Biochemist: The target is an acyl carrier protein from Streptomyces: MGSQIVEEFTEAWLKDLLQSHFQIDPTKMEGAVRFSDLELDSIAVMELIVVIEEQTGIDVQESLLEKMNLDTTLAEAVAAVDQVLRMAGAATKNDA

The starting binder is: SPREVPRLRRILGFLQRALKGTQETVAEYGYNPEVISMSFLYVLLNWSRDIMDYARRAKYEFPGNEDYREIFETAEDLFLKVRDIVEKMQ

Computed backbone of the complex, before any changes:
């Protein structure tokens, strides 16, 4: 059983996902950019959350659903996802 | 386009799991704001409505694609169930 939990969700990781899955031009992802600035709509952001769950394998629910919307900046999204991953990692790393 | 159907179904599946978890919490703890977040419920409500609105327009734009009718009906069922919980929380 391999537990491939990402220890840190970074802005670079998110940008790679946006580029590879959503075909977003990486030059548009510099600075304090919001999802709406990338021509993403609310359906695309919903799908982004689902894709994140698929790639990380964690149950991403209330806190991520609550914080991920068109007004969210990439930095805010990274922080929200990283918090969920850290909490999932803490639950599985009970021996520290 | 037909590409949107799998995306919408994936999102609905995610929301259905979230609703089921909420319903299980209600069954165990009642309509208790200490364990059920109103802001979470409003996210579920609004996202269900957004999918309903998208599917309604997609049904009009692609009348031969019955999948959008199914998606609309699923999103509507989700919306109504979440709304019922919201009303009972008040």
């Amino acid at each position: 059983m391999g537990s491939q939990i990402v220890e840190e969700f970074t802005e670079a990781w998110l940008k790679d996902l946006l580029q590879s899955h959503f075909q977003i031009d990486p030059t548009k992802m510099e600075g304090a950019v919001r999802f709406s600035d990338l021509e993403l709509d609310s359906i695309a952001v919903m799908e982004l959350i689902v894709v994140i769950e698929e790639q990380t394998g964690i149950d991403v629910q209330e806190s991520l659903l609550e914080k991920m919307n068109l007004d969210t900046t990439l930095a805010e999204a990274v922080a929200a996802v990283d918090q969920v991953l850290r909490m999932a990692g803490a639950a599985t790393k009970n021996d520290a | 386009s037909p590409r949107e159907v799998p995306r919408l179904r994936r999102i609905l599946g995610f929301l259905q799991r979230a609703l089921k978890g909420t319903q299980e919490t209600v069954a165990e703890y009642g309509y208790n704001p200490e364990v059920i977040s109103m802001s979470f419920l409003y996210v579920l409500l609004n996202w269900s409505r957004d999918i309903m609105d998208y599917a309604r327009r997609a049904k009009y734009e692609f009348p031969g694609n019955e999948d959008y009718r199914e998606i609309f009906e699923t999103a509507e069922d989700l919306f109504l169930k979440v709304r019922d919980i919201v009303e009972k929380m008040q």

Structural biologist: All the structures and binding outcomes we discuss are computed predictions, not measurements.

Biochemist: What does Ile11Asn do in the binder's first helix?

Structural biologist: It is predicted to bind worse, so the starting design remains the running best. Ile11 rests against the target's Met46 and Glu47, whereas the asparagine variant cannot be placed reliably. A polar amide is probably a poor substitute for hydrocarbon beside methionine.

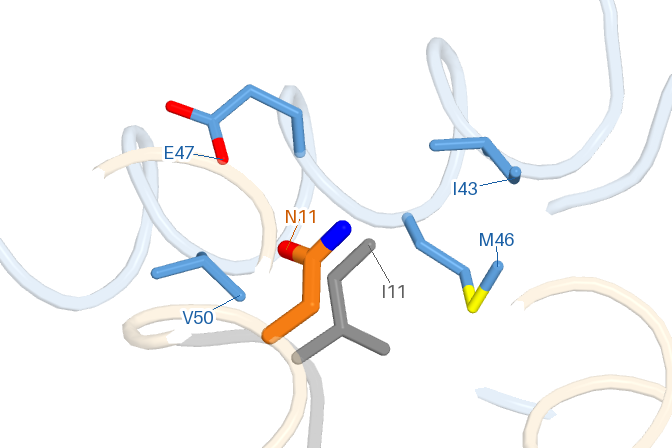
Binder mutation Ile11Asn, with the old side chain gray, the new one orange, and target residues Ile43, Met46, Glu47 and Val50 blue. These views use one predicted model apiece and draw its polar contacts as dashes; a bond that most other predictions lack is treated as absent in the text.

Biochemist: What about Glu4Phe, Arg10Val and Ser39Gln together?

Structural biologist: That step is predicted to be deleterious and is dropped. Val10 still touches target Val50 but loses arginine's salt bridges to Glu47 and Glu54. Gln39 only grazes target Glu66, which serine hydrogen-bonds, and binder position 4 makes marginal contact either way. The lost polar interactions may explain it, though no mutation is isolated.

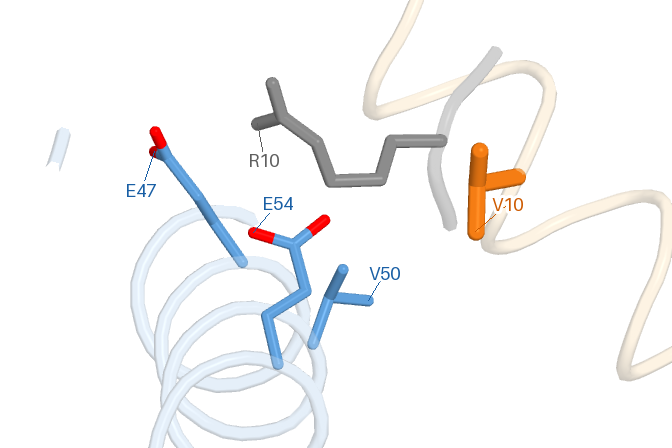
Arg10Val with target residues Glu47, Val50 and Glu54.

Biochemist: And Leu44Phe, in the second helix?

Structural biologist: It is predicted to be neutral, and leucine stays. Either side chain merely brushes target Leu65, so the ring apparently finds little extra surface to cover.

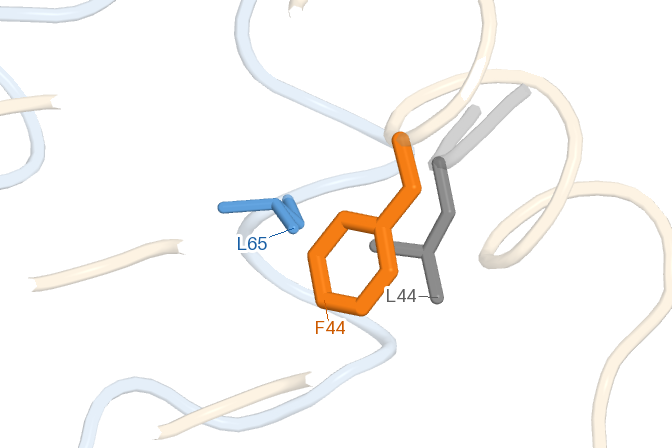
Leu44Phe with target residue Leu65.

Biochemist: How does Ile11Arg fare?

Structural biologist: This variant is predicted to bind far worse and is set aside. Isoleucine's fit against target Met46 and Glu47 gives way to an uncertain binding arrangement. Arginine could in principle pair with that glutamate, but the site seems to prefer compact, nonpolar packing.

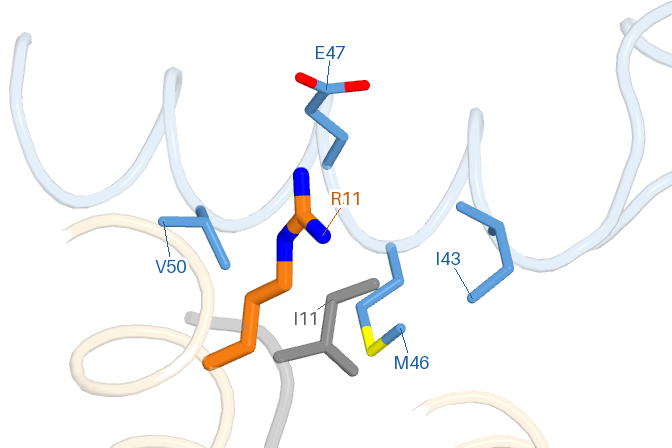
Ile11Arg with target residues Ile43, Met46, Glu47 and Val50.

Biochemist: What happens with Ala18Gly, in the first helix?

Structural biologist: It is predicted to be beneficial and becomes the running best. Alanine has no consistent target contact, while glycine lightly touches Gln61. That target residue also gains a backbone hydrogen bond with binder Phe14 and packing from Phe14 and Phe40. Removing the methyl group may let the surfaces settle closer.

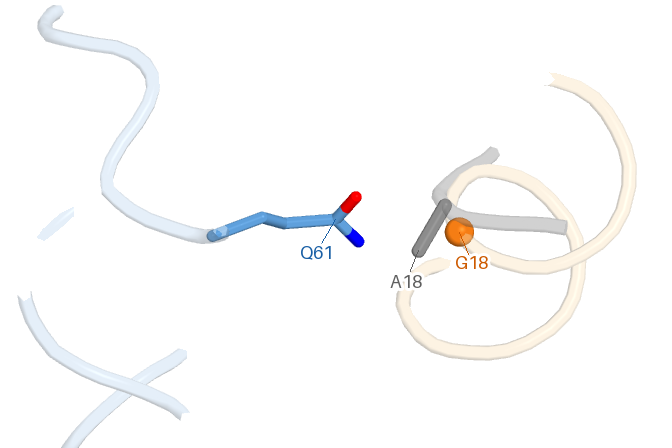
Ala18Gly with target residue Gln61.

Biochemist: And Tyr60Asp on that background?

Structural biologist: The prediction is neutral, so it is not carried forward. Neither residue at this second-helix position keeps contact with the target, which may be why such different chemistry matters so little.

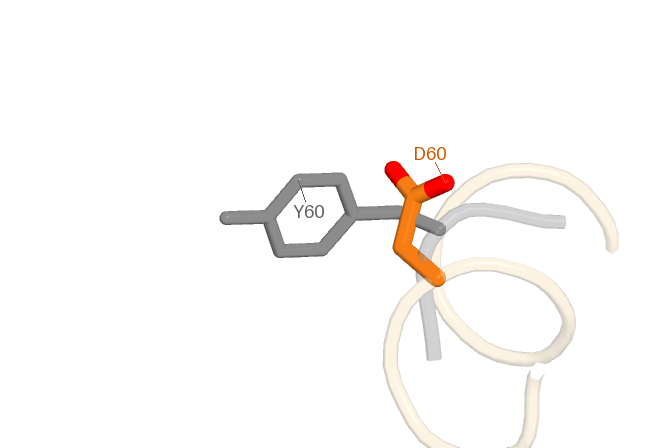
Tyr60Asp, with no target residue near enough to draw.

Biochemist: What comes of combining Gly18Ala, Leu44Val and Asp50Phe?

Structural biologist: The combination is predicted to bind better, and all three enter the running best. In the second helix, Asp50 hydrogen-bonds to target Ser42 and touches Met46; Phe50 instead lies across Ser42, Ile43 and Met46. Binder Val44 gives up a faint contact with target Leu65, and with Ala18 restored, Phe14 loses its contacts with target Gln61 and Leu65. Binder Arg10 gains packing against target Glu47 and Val51, while Glu4 comes near the similarly charged target Asp41. An aromatic ring covering a largely hydrophobic patch is a plausible source of the gain, but these mutations cannot be credited separately.

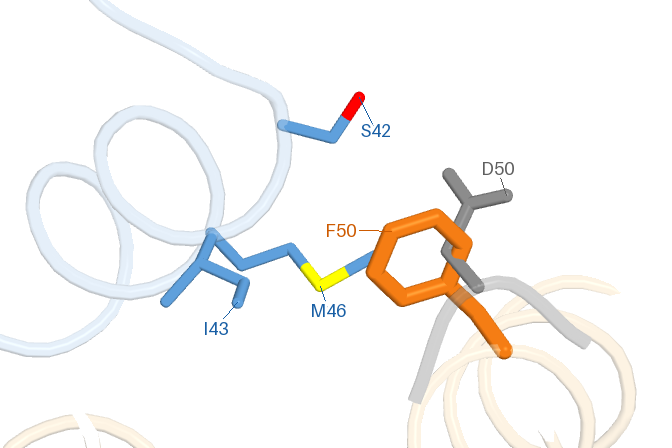
Asp50Phe with target residues Ser42, Ile43 and Met46.

Biochemist: How about Glu4Asn, Phe14His and Trp47Val?

Structural biologist: Together they are predicted to be strongly deleterious, and none is kept. Binder Trp47 spans target Met46, Ile49 and Leu65, whereas valine scarcely reaches Met46 and Leu65. His14 retains contact with target Val50, Glu53 and Val60 and adds hydrogen bonds to Glu53 and Glu54. Asn4 replaces a possible repulsion from target Asp41 with a hydrogen bond. The new polar bonds seemingly fail to repay the lost hydrophobic bulk, though each mutation's share is unknown.

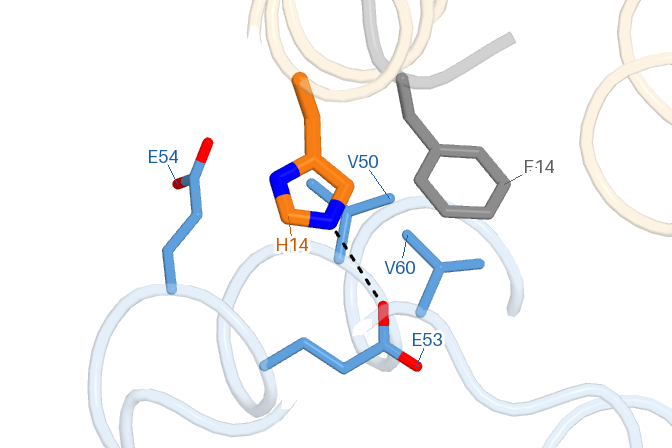
Phe14His with target residues Val50, Glu53, Glu54 and Val60.

Biochemist: What does Ser39Asp do?

Structural biologist: Predicted binding is far worse, so serine stays. In the running best, this second-helix serine hydrogen-bonds to target Glu62. Aspartate still touches that glutamate but puts two negative charges together, probably turning an attraction into a repulsion.

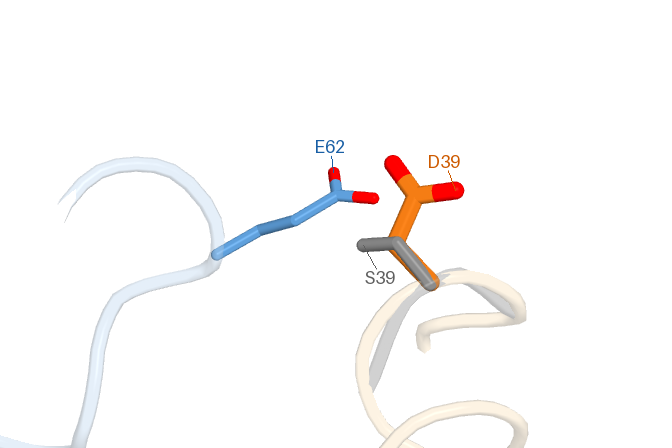
Ser39Asp with target residue Glu62, the old binder superimposed on the new pose.

Biochemist: And Tyr54Ile, farther along that helix?

Structural biologist: It is predicted to be strongly deleterious, and tyrosine is retained. Both residues contact target Ile43. Elsewhere, binder Leu8 loses Ile43 and Arg10 stops packing against target Glu47, while Phe14 gains target Met46, Ile49 and Gln61. The ring may help seat the binder, but these mixed changes do not clearly explain so large an effect.

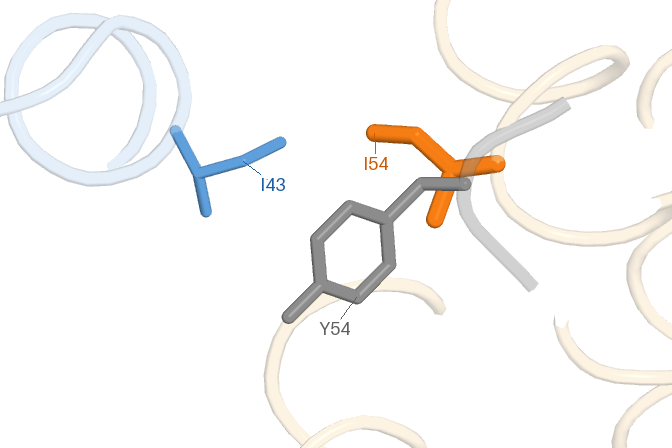
Tyr54Ile with target residue Ile43.

Biochemist: What is the outcome for Ile11Tyr?

Structural biologist: The variant is predicted to bind far worse and is discarded. Ile11 now nestles against target Ile43, Met46 and Glu47; with tyrosine, no dependable model of the complex emerges. Taken with asparagine and arginine, this suggests that the position needs both nonpolar character and moderate size.

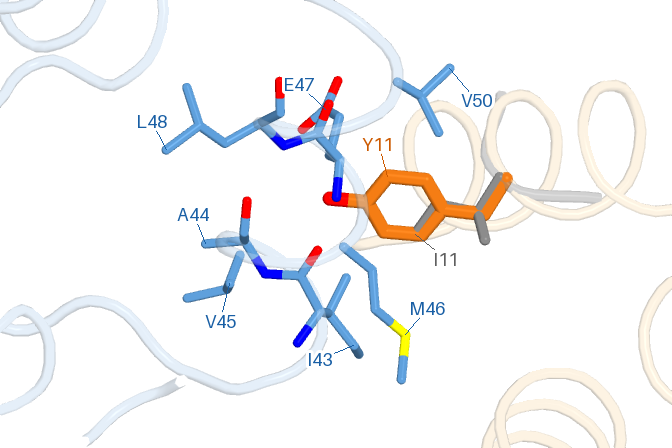
Ile11Tyr superimposed on the earlier design's pose, with target residues including Ile43, Met46, Glu47 and Val50.

Biochemist: How does Phe14Lys compare with the running best?

Structural biologist: It is predicted to bind far worse, so Phe14 remains. From the first helix, the ring contacts target Val50, Glu53 and Val60. Lysine keeps the first two and forms a salt bridge with Glu53, but loses Val60, and binder Arg10 loses some packing too. An exposed charge pair apparently cannot replace a ring against the valines.

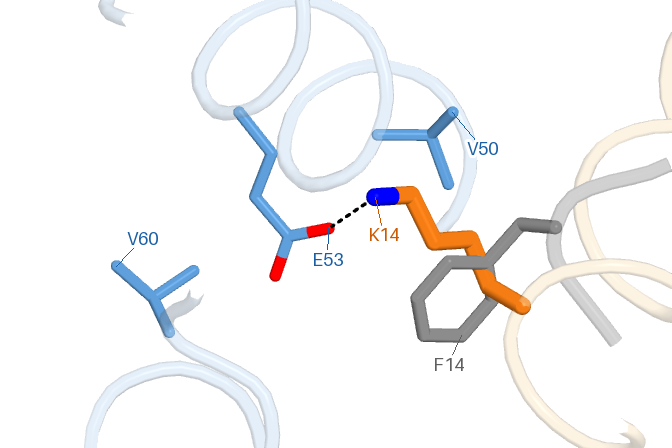
Phe14Lys with target residues Val50, Glu53 and Val60.

Biochemist: What about a step with Arg7Glu, Ile11Ala and Arg17Lys?

Structural biologist: It is predicted to be strongly deleterious, leaving the running best unchanged. Beforehand, binder Arg7 and Arg17 form salt bridges with target Glu47 and Glu53, respectively, and Ile11 supplies packing between them. The variant's placement is too uncertain to assign contacts. Reversing a charge beside Glu47 and shrinking the isoleucine could both hurt, while lysine at least preserves its position's charge.

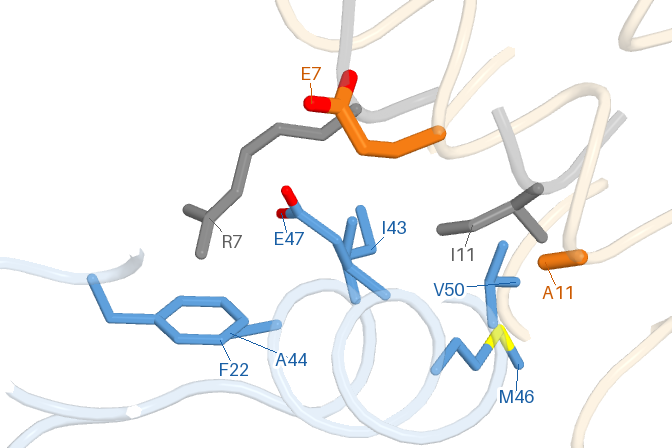
Arg7Glu and Ile11Ala with target residues including Ile43, Ala44, Met46 and Glu47.

Biochemist: And Phe40Gln, in the second helix?

Structural biologist: Binding is predicted to be far worse, and the mutation is dropped. Phe40 leans on target Glu62 and Leu65, with a backbone hydrogen bond to Glu62. Glutamine trades these for a hydrogen bond to target Gln61, probably leaving the hydrophobic Leu65 less well covered.

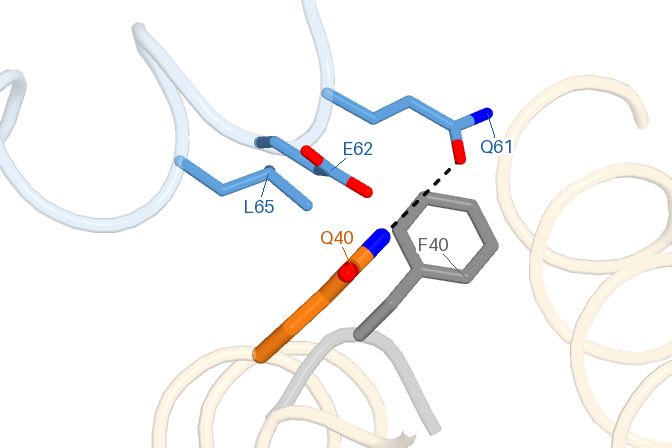
Phe40Gln with target residues Gln61, Glu62 and Leu65.

Biochemist: What does Phe14Tyr do?

Structural biologist: It is predicted to be strongly deleterious, so phenylalanine stays. Tyrosine keeps target Val50, Glu53 and Val60, adds Leu65 and hydrogen-bonds to Glu53. However, binder Arg17 loses its salt bridge to that glutamate, and Ser39 loses its hydrogen bond to target Glu62. Accommodating the hydroxyl may disturb interactions worth more than those it adds.

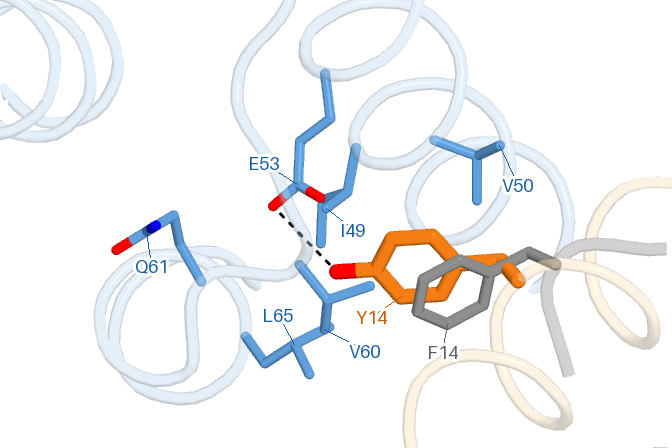
Phe14Tyr with target residues including Val50, Glu53, Val60 and Leu65.

Biochemist: How does Val43His fare?

Structural biologist: It is predicted to bind better and becomes the running best. Valine, in the second helix, contacts target Leu65; histidine reaches both Leu65 and Glu66. Binder Ser39 gains a hydrogen bond to Glu66, though Phe14 stops packing against target Glu53. A polar ring plausibly suits this border between hydrophobic and acidic surface.

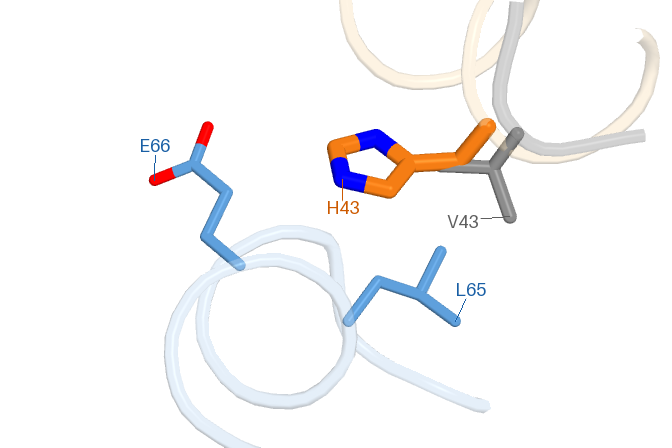
Val43His with target residues Leu65 and Glu66.

Biochemist: Which design is best overall?

Structural biologist: That one, which is predicted to bind far better than the start and differs from it by Val43His, Leu44Val and Asp50Phe: SPREVPRLRRILGFLQRALKGTQETVAEYGYNPEVISMSFLYHVLNWSRFIMDYARRAKYEFPGNEDYREIFETAEDLFLKVRDIVEKMQ

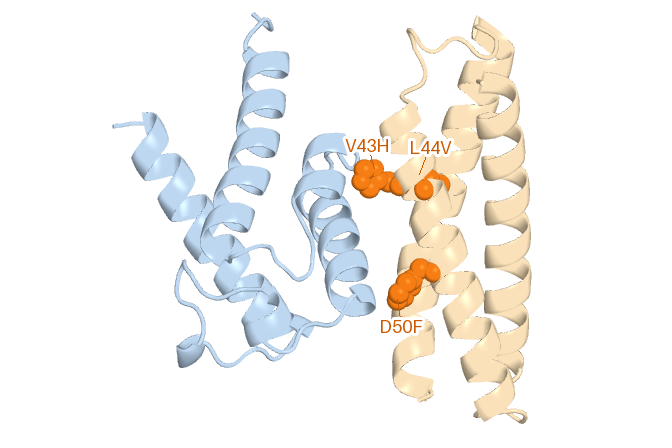
The whole final complex, with the target pale blue, the binder pale orange and the side chains that differ from the start as orange spheres.

Biochemist: So what does this target want from a binder?

Structural biologist: The predictions favor a hydrophobic center bordered by partners for the target's glutamates. In the center, they favor a compact aliphatic Ile11 against target Met46, an unsubstituted Phe14 ring against target Val50 and Val60, and aromatic Phe40 and Tyr54 against target Leu65 and Ile43, respectively. Binder Trp47 and Phe50 add large rings around target Met46, although their support comes only from combined mutations.

Around that center, the best modelled interface pairs binder Arg7, Arg10 and Arg17 with target Glu47, Glu54 and Glu53. Small hydrogen-bonding side chains, binder Ser37 and Ser39, meet target Glu62, and His43 spans target Leu65 and Glu66.

The predictions disfavor a negative charge at binder position 39, polar or oversized residues at 11, polar groups at 14 or 40, and exchanging the ring at 54 for isoleucine. A new hydrogen bond or salt bridge does not reliably improve predicted binding when it costs packing or displaces an existing pair.